# Minibinder substitutions against a Chryseobacterium YdeI/OmpD-associated protein

The binder covers a mostly helical surface of its target, where a small hydrophobic patch lies among asparagines and charged side chains. The target is a YdeI/OmpD-associated family protein from an unclassified Chryseobacterium, and the sequence shown may be a single domain of it.

Target sequence: GVTLKKAAPTKTEIAVPDEFQNVLDLNKKALDIFQNASPSFRKEYINWIMEAKTETTRNKRMEQAIEWISEGKGRNWKYEKKK

Starting minibinder, 77 residues: SREATREIKEALISLAEKYGLSDSFVIRLYLFFMNGGEPPEVSESHEEFVREAYEAIERIIRRHAEESEESEEEEAD

The predicted pose of the binder on its target:
Amino acid sequence: GVTLKKAAPTKTEIAVPDEFQNVLDLNKKALDIFQNASPSFRKEYINWIMEAKTETTRNKRMEQAIEWISEGKGRNWKYEKKK
Amino acid sequence: SREATREIKEALISLAEKYGLSDSFVIRLYLFFMNGGEPPEVSESHEEFVREAYEAIERIIRRHAEESEESEEEEAD
Repeated sequence: GVTLKKAAPTKTEIAVPDEFQNVLDLNKKALDIFQNASPSFRKEYINWIMEAKTETTRNKRMEQAIEWISEGKGRNWKYEKKK
Repeated sequence: SREATREIKEALISLAEKYGLSDSFVIRLYLFFMNGGEPPEVSESHEEFVREAYEAIERIIRRHAEESEESEEEEAD
């Protein structure tokens, strides 16, 4: 492609997959928090979602991400607990 | 089918607002329509939302199928 210019990210953050953007759009609170969060906050969620090996797992991760983002929680909030 | 995805998203947003739904059920239903898989559990309080969502989405899908047929219409020369 010789005409593609707009899709490039402006910083070191990875682009939001279209599927995840559509899911974010369905929840205004999560969308607002996600857009205003740090690049690492967004990167961690995007990576987690993209690492899914099946569509079923990816869909569940997107659903869970929206719930946690709406609460202001980063991807690792639950996994930071001490045993 | 980017246009169909956008229309489905907009329809679900409108219906969720109409029925006062702001939880993950809307997202689960959207993902079911987009990607298949297991349909979300439908409680009695969601039945009307789900019915209207199915009707709206079926209409959107049918319209896009019809538009594809029109796109294959050759210019009469």

Every structure and binding outcome here comes from computation, not from experiment.

In the starting model, binder helix 2 supplies most of the interface. Its I27, Y30 and L31 together cover the patch formed by target V23, L26 and I66. Beside them, R28 makes a salt bridge with target E63 and N35 hydrogen-bonds to target N59. From binder helix 1, K9 pairs with target D25 and I13 rests on target L26.

Each round modifies the baseline, meaning the best design so far. Residues belong to the binder unless marked as the target's.

## Round 1: S24Q and E58R

The predicted affinity with S24Q and E58R is an improvement over the starting design. On helix 2, S24 only grazes target E63. The longer glutamine hydrogen-bonds to target N27 and the backbone of target E63, and lies against target I66 and E67. Position 58, on helix 3, makes no lasting contact in either form, so Q24 is the likelier contributor, although it is not tested alone. Both substitutions enter the baseline.

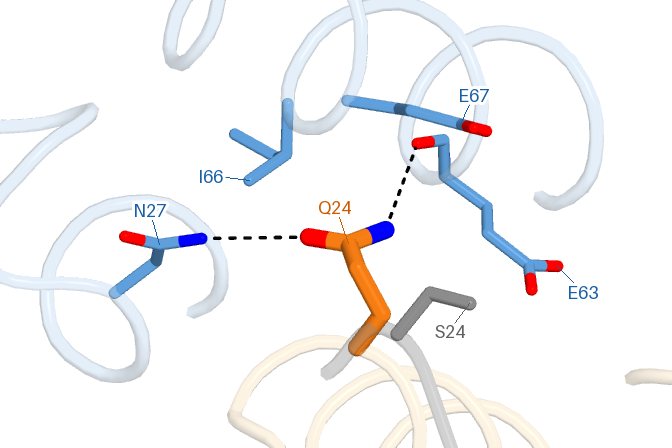
S24Q beside target N27, E63, I66 and E67, with the old side chain gray, the new one orange and target residues blue. Here and below, any dashes link polar atoms that lie close in one sampled model; the text goes by what most predictions agree on, which may be fewer bonds.

## Round 2: T5I, L21V and G37M

For this binder, T5I, L21V and G37M together are predicted to help binding. Loop residue G37 scarcely reaches target N59, whereas methionine lies against target N59 and K60, plausibly extending the buried surface. Position 5 still only brushes target N22, and position 21 stays off the interface. Elsewhere, V26 settles onto target L26 as I13 leaves it, and L31 loosens from target V23 and N59. All three substitutions are carried forward.

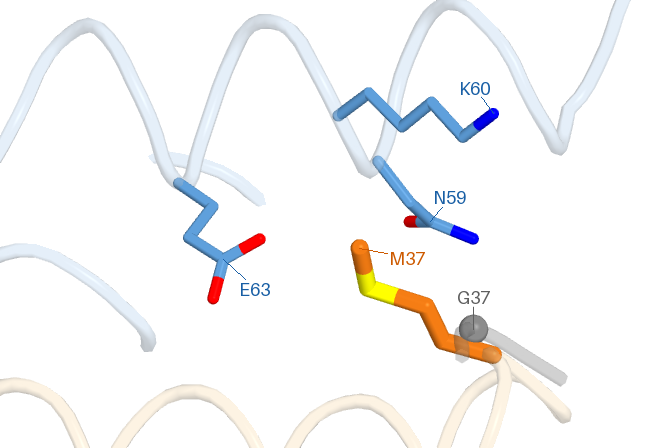
G37M with target N59, K60 and E63.

## Round 3: I27V and L31M

What I27V and L31M produce in the model is essentially unaltered binding. The smaller valine keeps target V23 and L26 but loses target I66. Methionine packs against target V23, N59, M62 and E63, which L31 only skims. The loss and gain along helix 2 may offset each other, and the baseline stays as it is.

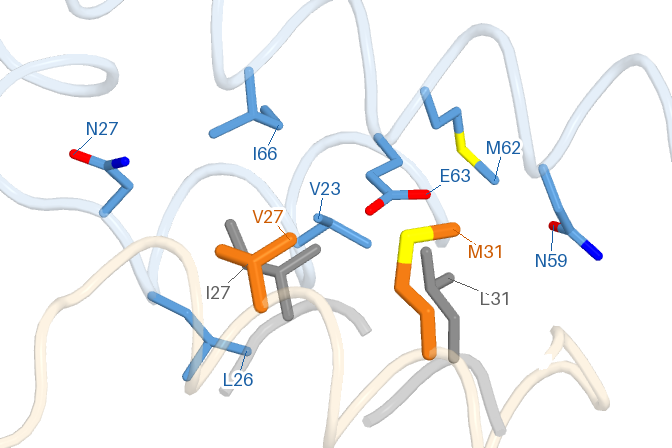
I27V and L31M with target V23, L26, N59, M62, E63 and I66.

## Round 4: D23A, Q24N and R28H

The computed verdict on D23A, Q24N and R28H is worsened binding. Alanine preserves the contact with target N27, but asparagine, one methylene shorter than glutamine, hardly reaches target E67. Histidine replaces the salt bridge to target E63 with a hydrogen bond and packing, while N35 and M37 both lose target N59. Shorter reach and the missing charge are plausible causes. None of the three is kept.

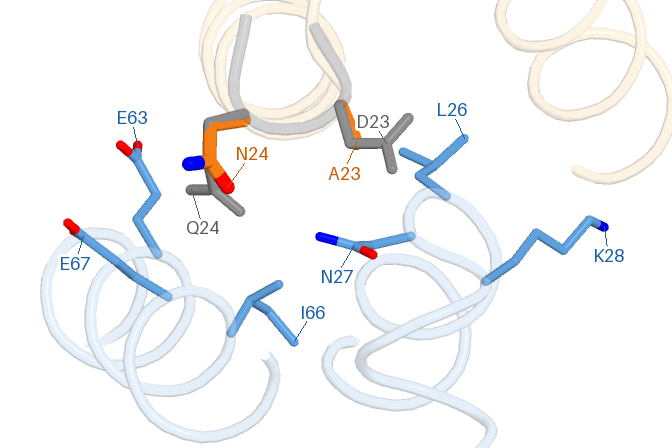
Q24N and D23A with target N27, K28, E63, I66 and E67.

## Round 5: I5L, R28N and Y30L

With I5L, R28N and Y30L in place, the binder is predicted to fall far below the baseline. No reliable bound arrangement emerges, so only the old contacts offer clues. R28 supplies the salt bridge to target E63, and the Y30 ring covers target N22, V23 and L26. Removing both probably matters more than altering the peripheral I5. The variant is dropped.

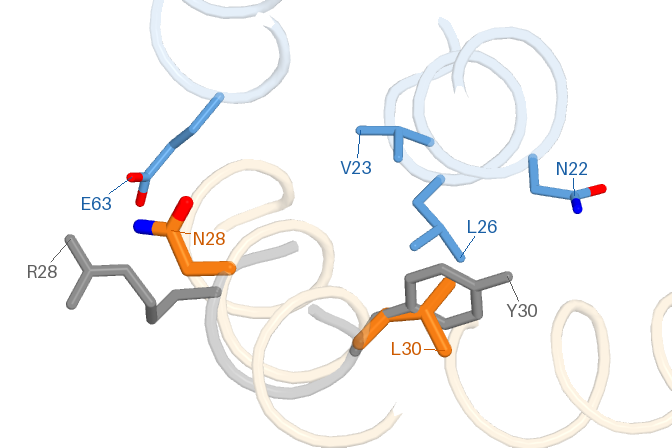
Y30L and R28N, laid onto the earlier design's pose, with target N22, V23, L26 and E63.

## Round 6: Q24A and M37S

Predicted affinity with Q24A and M37S declines from the baseline. Alanine gives up the packing against target E67, and serine retains target N59 but not K60. Both side chains are shorter, and renewed contacts from I13 and L31 apparently do not compensate. The baseline is unchanged.

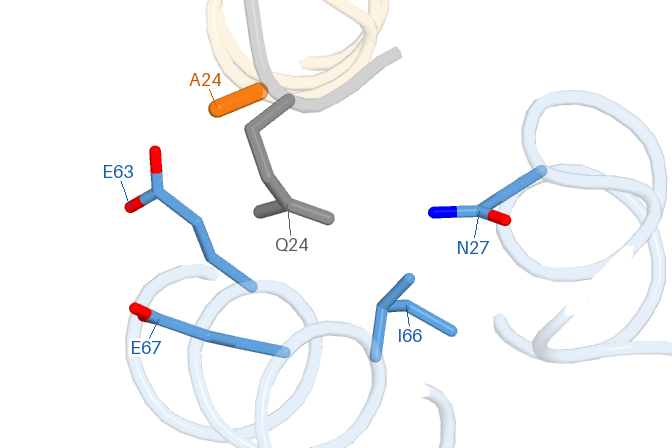
Q24A with target N27, E63, I66 and E67.

## Round 7: D23N, I27L and N35L

For this binder, D23N, I27L and N35L are expected to hinder binding severely. In the baseline, D23 touches target N27, I27 sits on the hydrophobic patch and N35 hydrogen-bonds to target N59. Leucine branches differently from isoleucine and might fit the patch poorly, but the variant cannot be placed with confidence and the cause stays open. It is set aside.

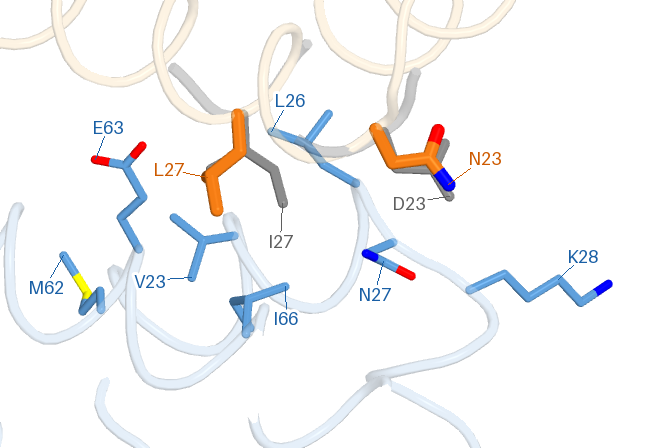
I27L and D23N with target V23, L26, N27, K28 and I66.

## Round 8: R28F and M37D

What R28F and M37D produce is much weaker predicted binding. Phenylalanine rests against target E63 but cannot pair with its charge. Aspartate, short and costly to strip of water, loses methionine's contacts with target N59 and K60 and forms no steady salt bridge to that lysine. Either loss could contribute, and neither substitution is kept.

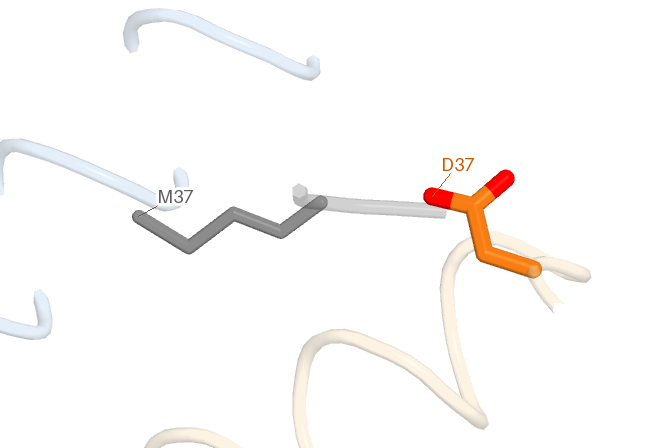
M37D, with the old binder laid onto the new pose and no target residue near enough to draw.

## Round 9: Q24W, M37S and E38D

The modelled verdict on Q24W, M37S and E38D is greatly worsened binding. Tryptophan lies on target I66 and E67 but lacks glutamine's amide. Serine again loses target K60, which the loop's new D38 only grazes. Aromatic bulk does not appear to rescue a shortened residue 37, though the contacts do not explain the size of the drop. The baseline stands.

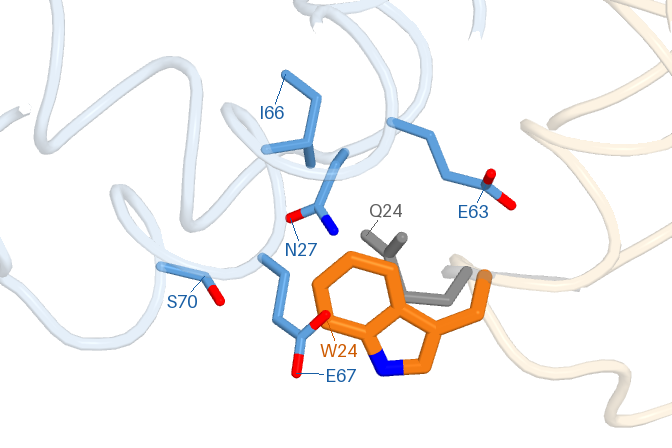
Q24W with target N27, E63, I66, E67 and S70.

## Round 10: I27H, L31V and M37L

With I27H, L31V and M37L in place, the binder is expected to underperform the baseline by a wide margin. The complex is too uncertain for new contacts to be read. A polar imidazole probably suits target V23, L26 and I66 poorly, while valine at 31 and leucine at 37 also alter reach and shape near target N59. All three are discarded.

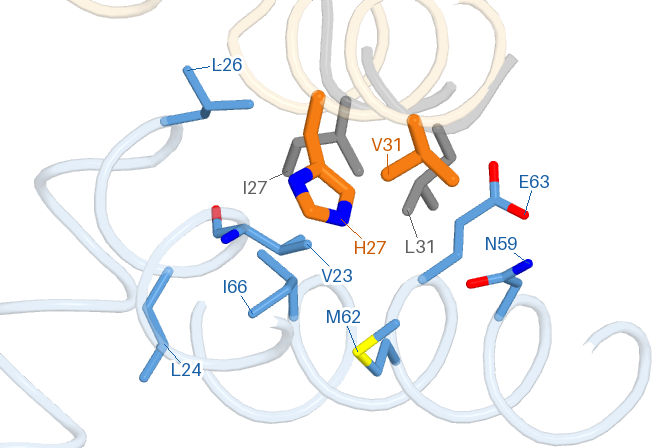
I27H and L31V, laid onto the earlier design's pose, with target V23, L26, N59, M62 and I66.

## Round 11: D23T, R28L and L31P

Computed affinity with D23T, R28L and L31P shows a steep decline, and no trustworthy pose is found. Leucine cannot form the salt bridge to target E63, and proline, lacking a backbone NH, is likely to distort helix 2. The effect of threonine near target N27 cannot be separated from these. The baseline is retained.

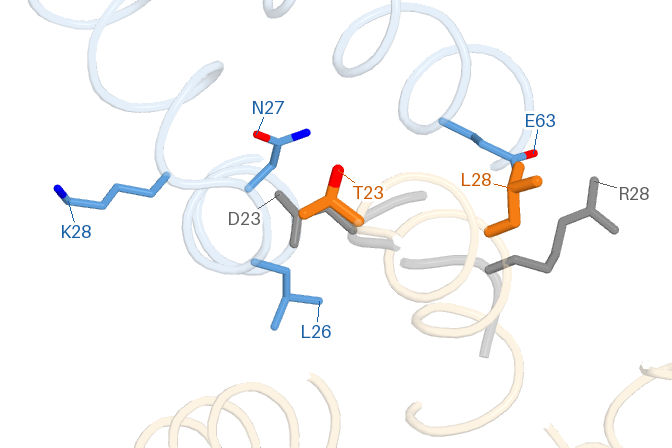
D23T and R28L, laid onto the earlier design's pose, with target L26, N27, K28 and E63.

## Round 12: Q24A, I27T and N35L

For this binder, Q24A, I27T and N35L strongly hinder predicted binding. Threonine hydrogen-bonds to target N27 instead of covering the hydrophobic patch, and alanine loses target E67. L35 packs against target E55 and N59 without the former hydrogen bond, while M37 loses target N59. Reduced nonpolar burial is a reasonable explanation, and the set is not adopted.

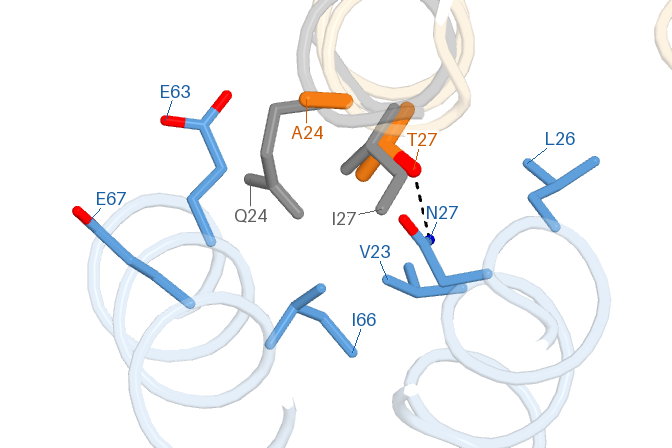
I27T and Q24A with target V23, L26, N27, I66 and E67.

## Round 13: Q24E, V26P and I27V

What Q24E, V26P and I27V produce at this target is weaker modelled binding. Glutamate still touches target E67 but brings like charges together. Proline keeps little of valine's contact with target L26 and may strain helix 2. V27 retains target V23, L26 and I66 here, making the other two substitutions likelier causes. The baseline does not change.

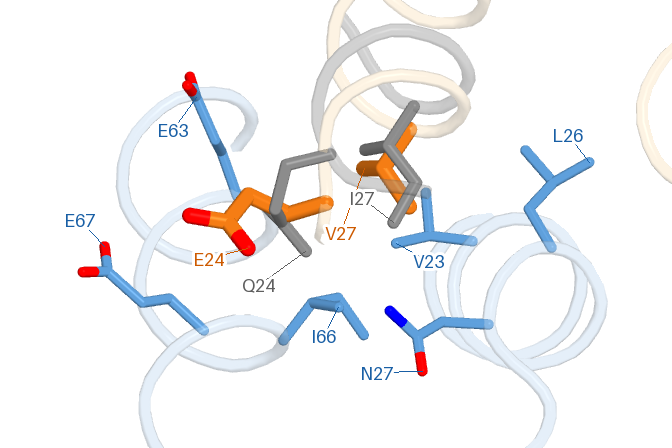
I27V and Q24E with target V23, L26, I66 and E67.

## Round 14: R28K and E38Q

The predicted verdict on R28K and E38Q is that binding holds about steady. Lysine preserves the salt bridge to target E63, and position 38 has no stable contact before or after. This suggests that positive charge at 28 matters more than arginine's particular shape. The baseline keeps R28 and E38.

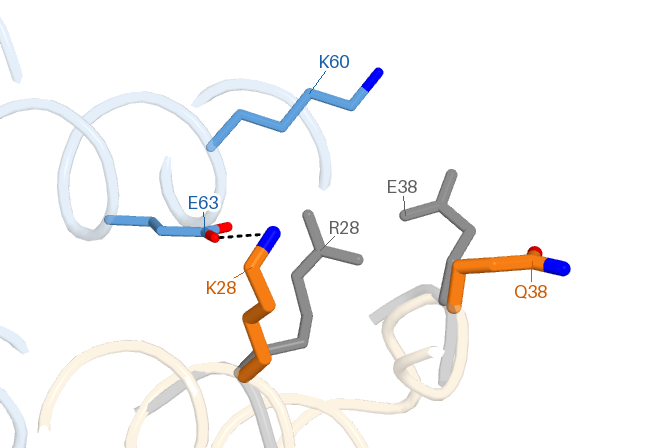
R28K and E38Q with target K60 and E63.

## Round 15: I27V and N35L

With I27V and N35L in place, the binder is predicted to outbind the baseline. Valine holds target V23 and L26 while releasing target I66. Leucine gives up the hydrogen bond to target N59 but packs against target E19 as well as N59. In addition, I13 returns to target L26 and D23 hydrogen-bonds to the backbone of target K28.

Broader packing may explain the gain, but neither substitution is isolated. Each also occurs in earlier losing combinations, which shows how a failed group can hide an acceptable member. Both join the baseline.

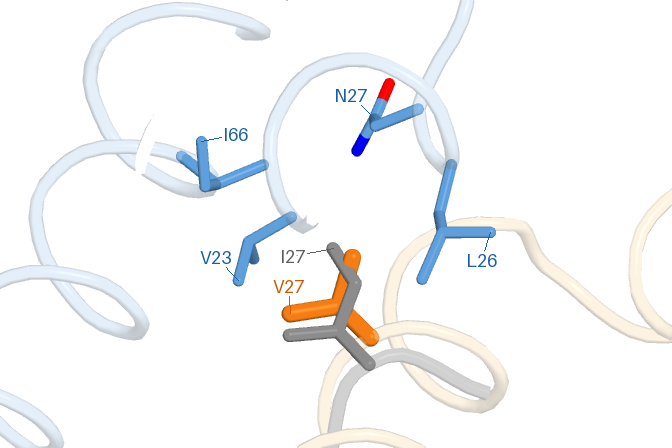
I27V with target V23, L26, N27 and I66.

## Round 16: L31M, F32Y and E48A

Expected affinity with L31M, F32Y and E48A declines from the new baseline. L31 rests on target E63, whereas methionine shifts to target V23, N59 and M62. Meanwhile M37 loses target N59 and K60, so the two methionines may compete for neighboring space. Positions 32 and 48 stay off the interface. Nothing is carried forward.

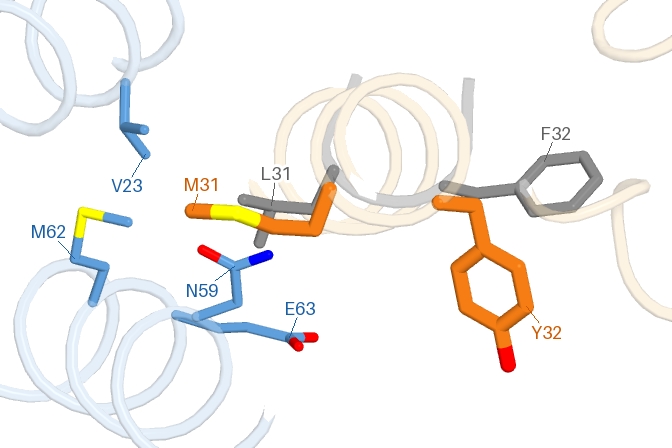
L31M and F32Y with target V23, N59, M62 and E63.

## Round 17: L31M, E47R and H64F

For this binder, L31M, E47R and H64F are computed to hinder binding greatly. M31 again meets target V23, N59 and M62 as M37 disengages, and D23 loses its hydrogen bond to the backbone of target K28. The two helix 3 positions make no lasting target contact, though effects on the binder's own fold remain possible. The baseline is kept.

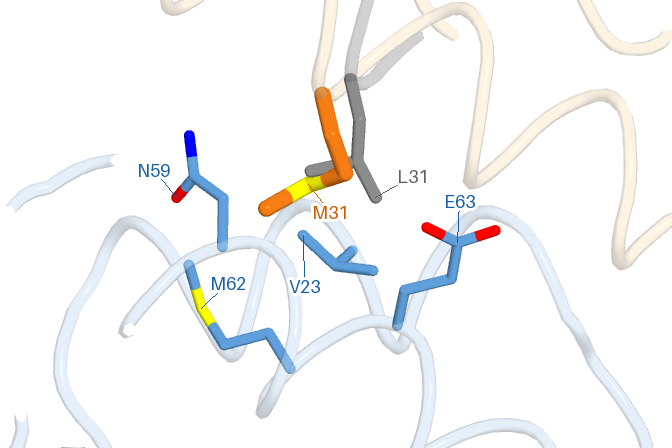
L31M with target V23, N59, M62 and E63.

## Round 18: E10Q and L31M

What E10Q and L31M produce is far weaker predicted binding. Position 10, on helix 1, stays off the interface, and M31 packs as in the previous round. M37 loses target N59, I13 leaves target L26, and the bond from D23 to target K28 disappears. L31M is the common element in these successive declines and may disturb surrounding contacts in the L35 background, since round 3, with N35, shows no such penalty. The pair is not kept.

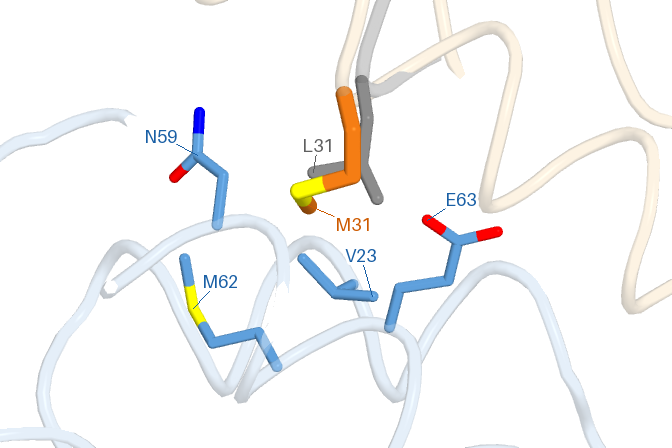
L31M among target V23, N59, M62 and E63.

## The resulting design

The best design overall comes from round 15 and carries T5I, L21V, S24Q, I27V, N35L, G37M and E58R. It is predicted to bind far better than the start, with a confidently modelled interface.

Final sequence: SREAIREIKEALISLAEKYGVSDQFVVRLYLFFMLGMEPPEVSESHEEFVREAYEAIRRIIRRHAEESEESEEEEAD

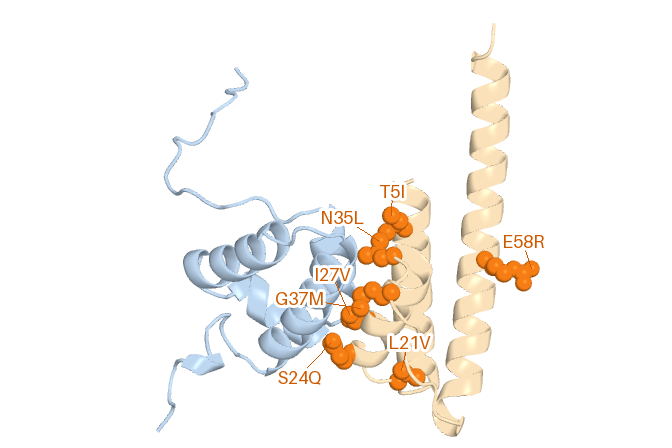
The whole final complex, with the target pale blue, the binder pale orange and side chains that differ from the start as orange spheres.

## What this target wants from a binder

The predictions favor a nonpolar center on helix 2, with valine or isoleucine at 27, supported by V26 and Y30, over target V23 and L26. Around it they favor glutamine at 24 for target N27, E63 and E67, and arginine or lysine at 28 for target E63. The best model also retains K9 against target D25, I13 on target L26 and D23 beside target N27 and K28. Near target N59, the preferred combination is leucine at 31 and 35 with methionine at 37, extending the interface to target E19 and K60.

Because the substitutions come in groups, the cautions are inferences. The predictions disfavor variants with polar residues or leucine at 27, no positive charge at 28, a shorter, acidic or bulky residue at 24, or proline in helix 2. They also disfavor those that replace Y30 or M37, or that gain packing at 31 at the expense of the contacts made by M37.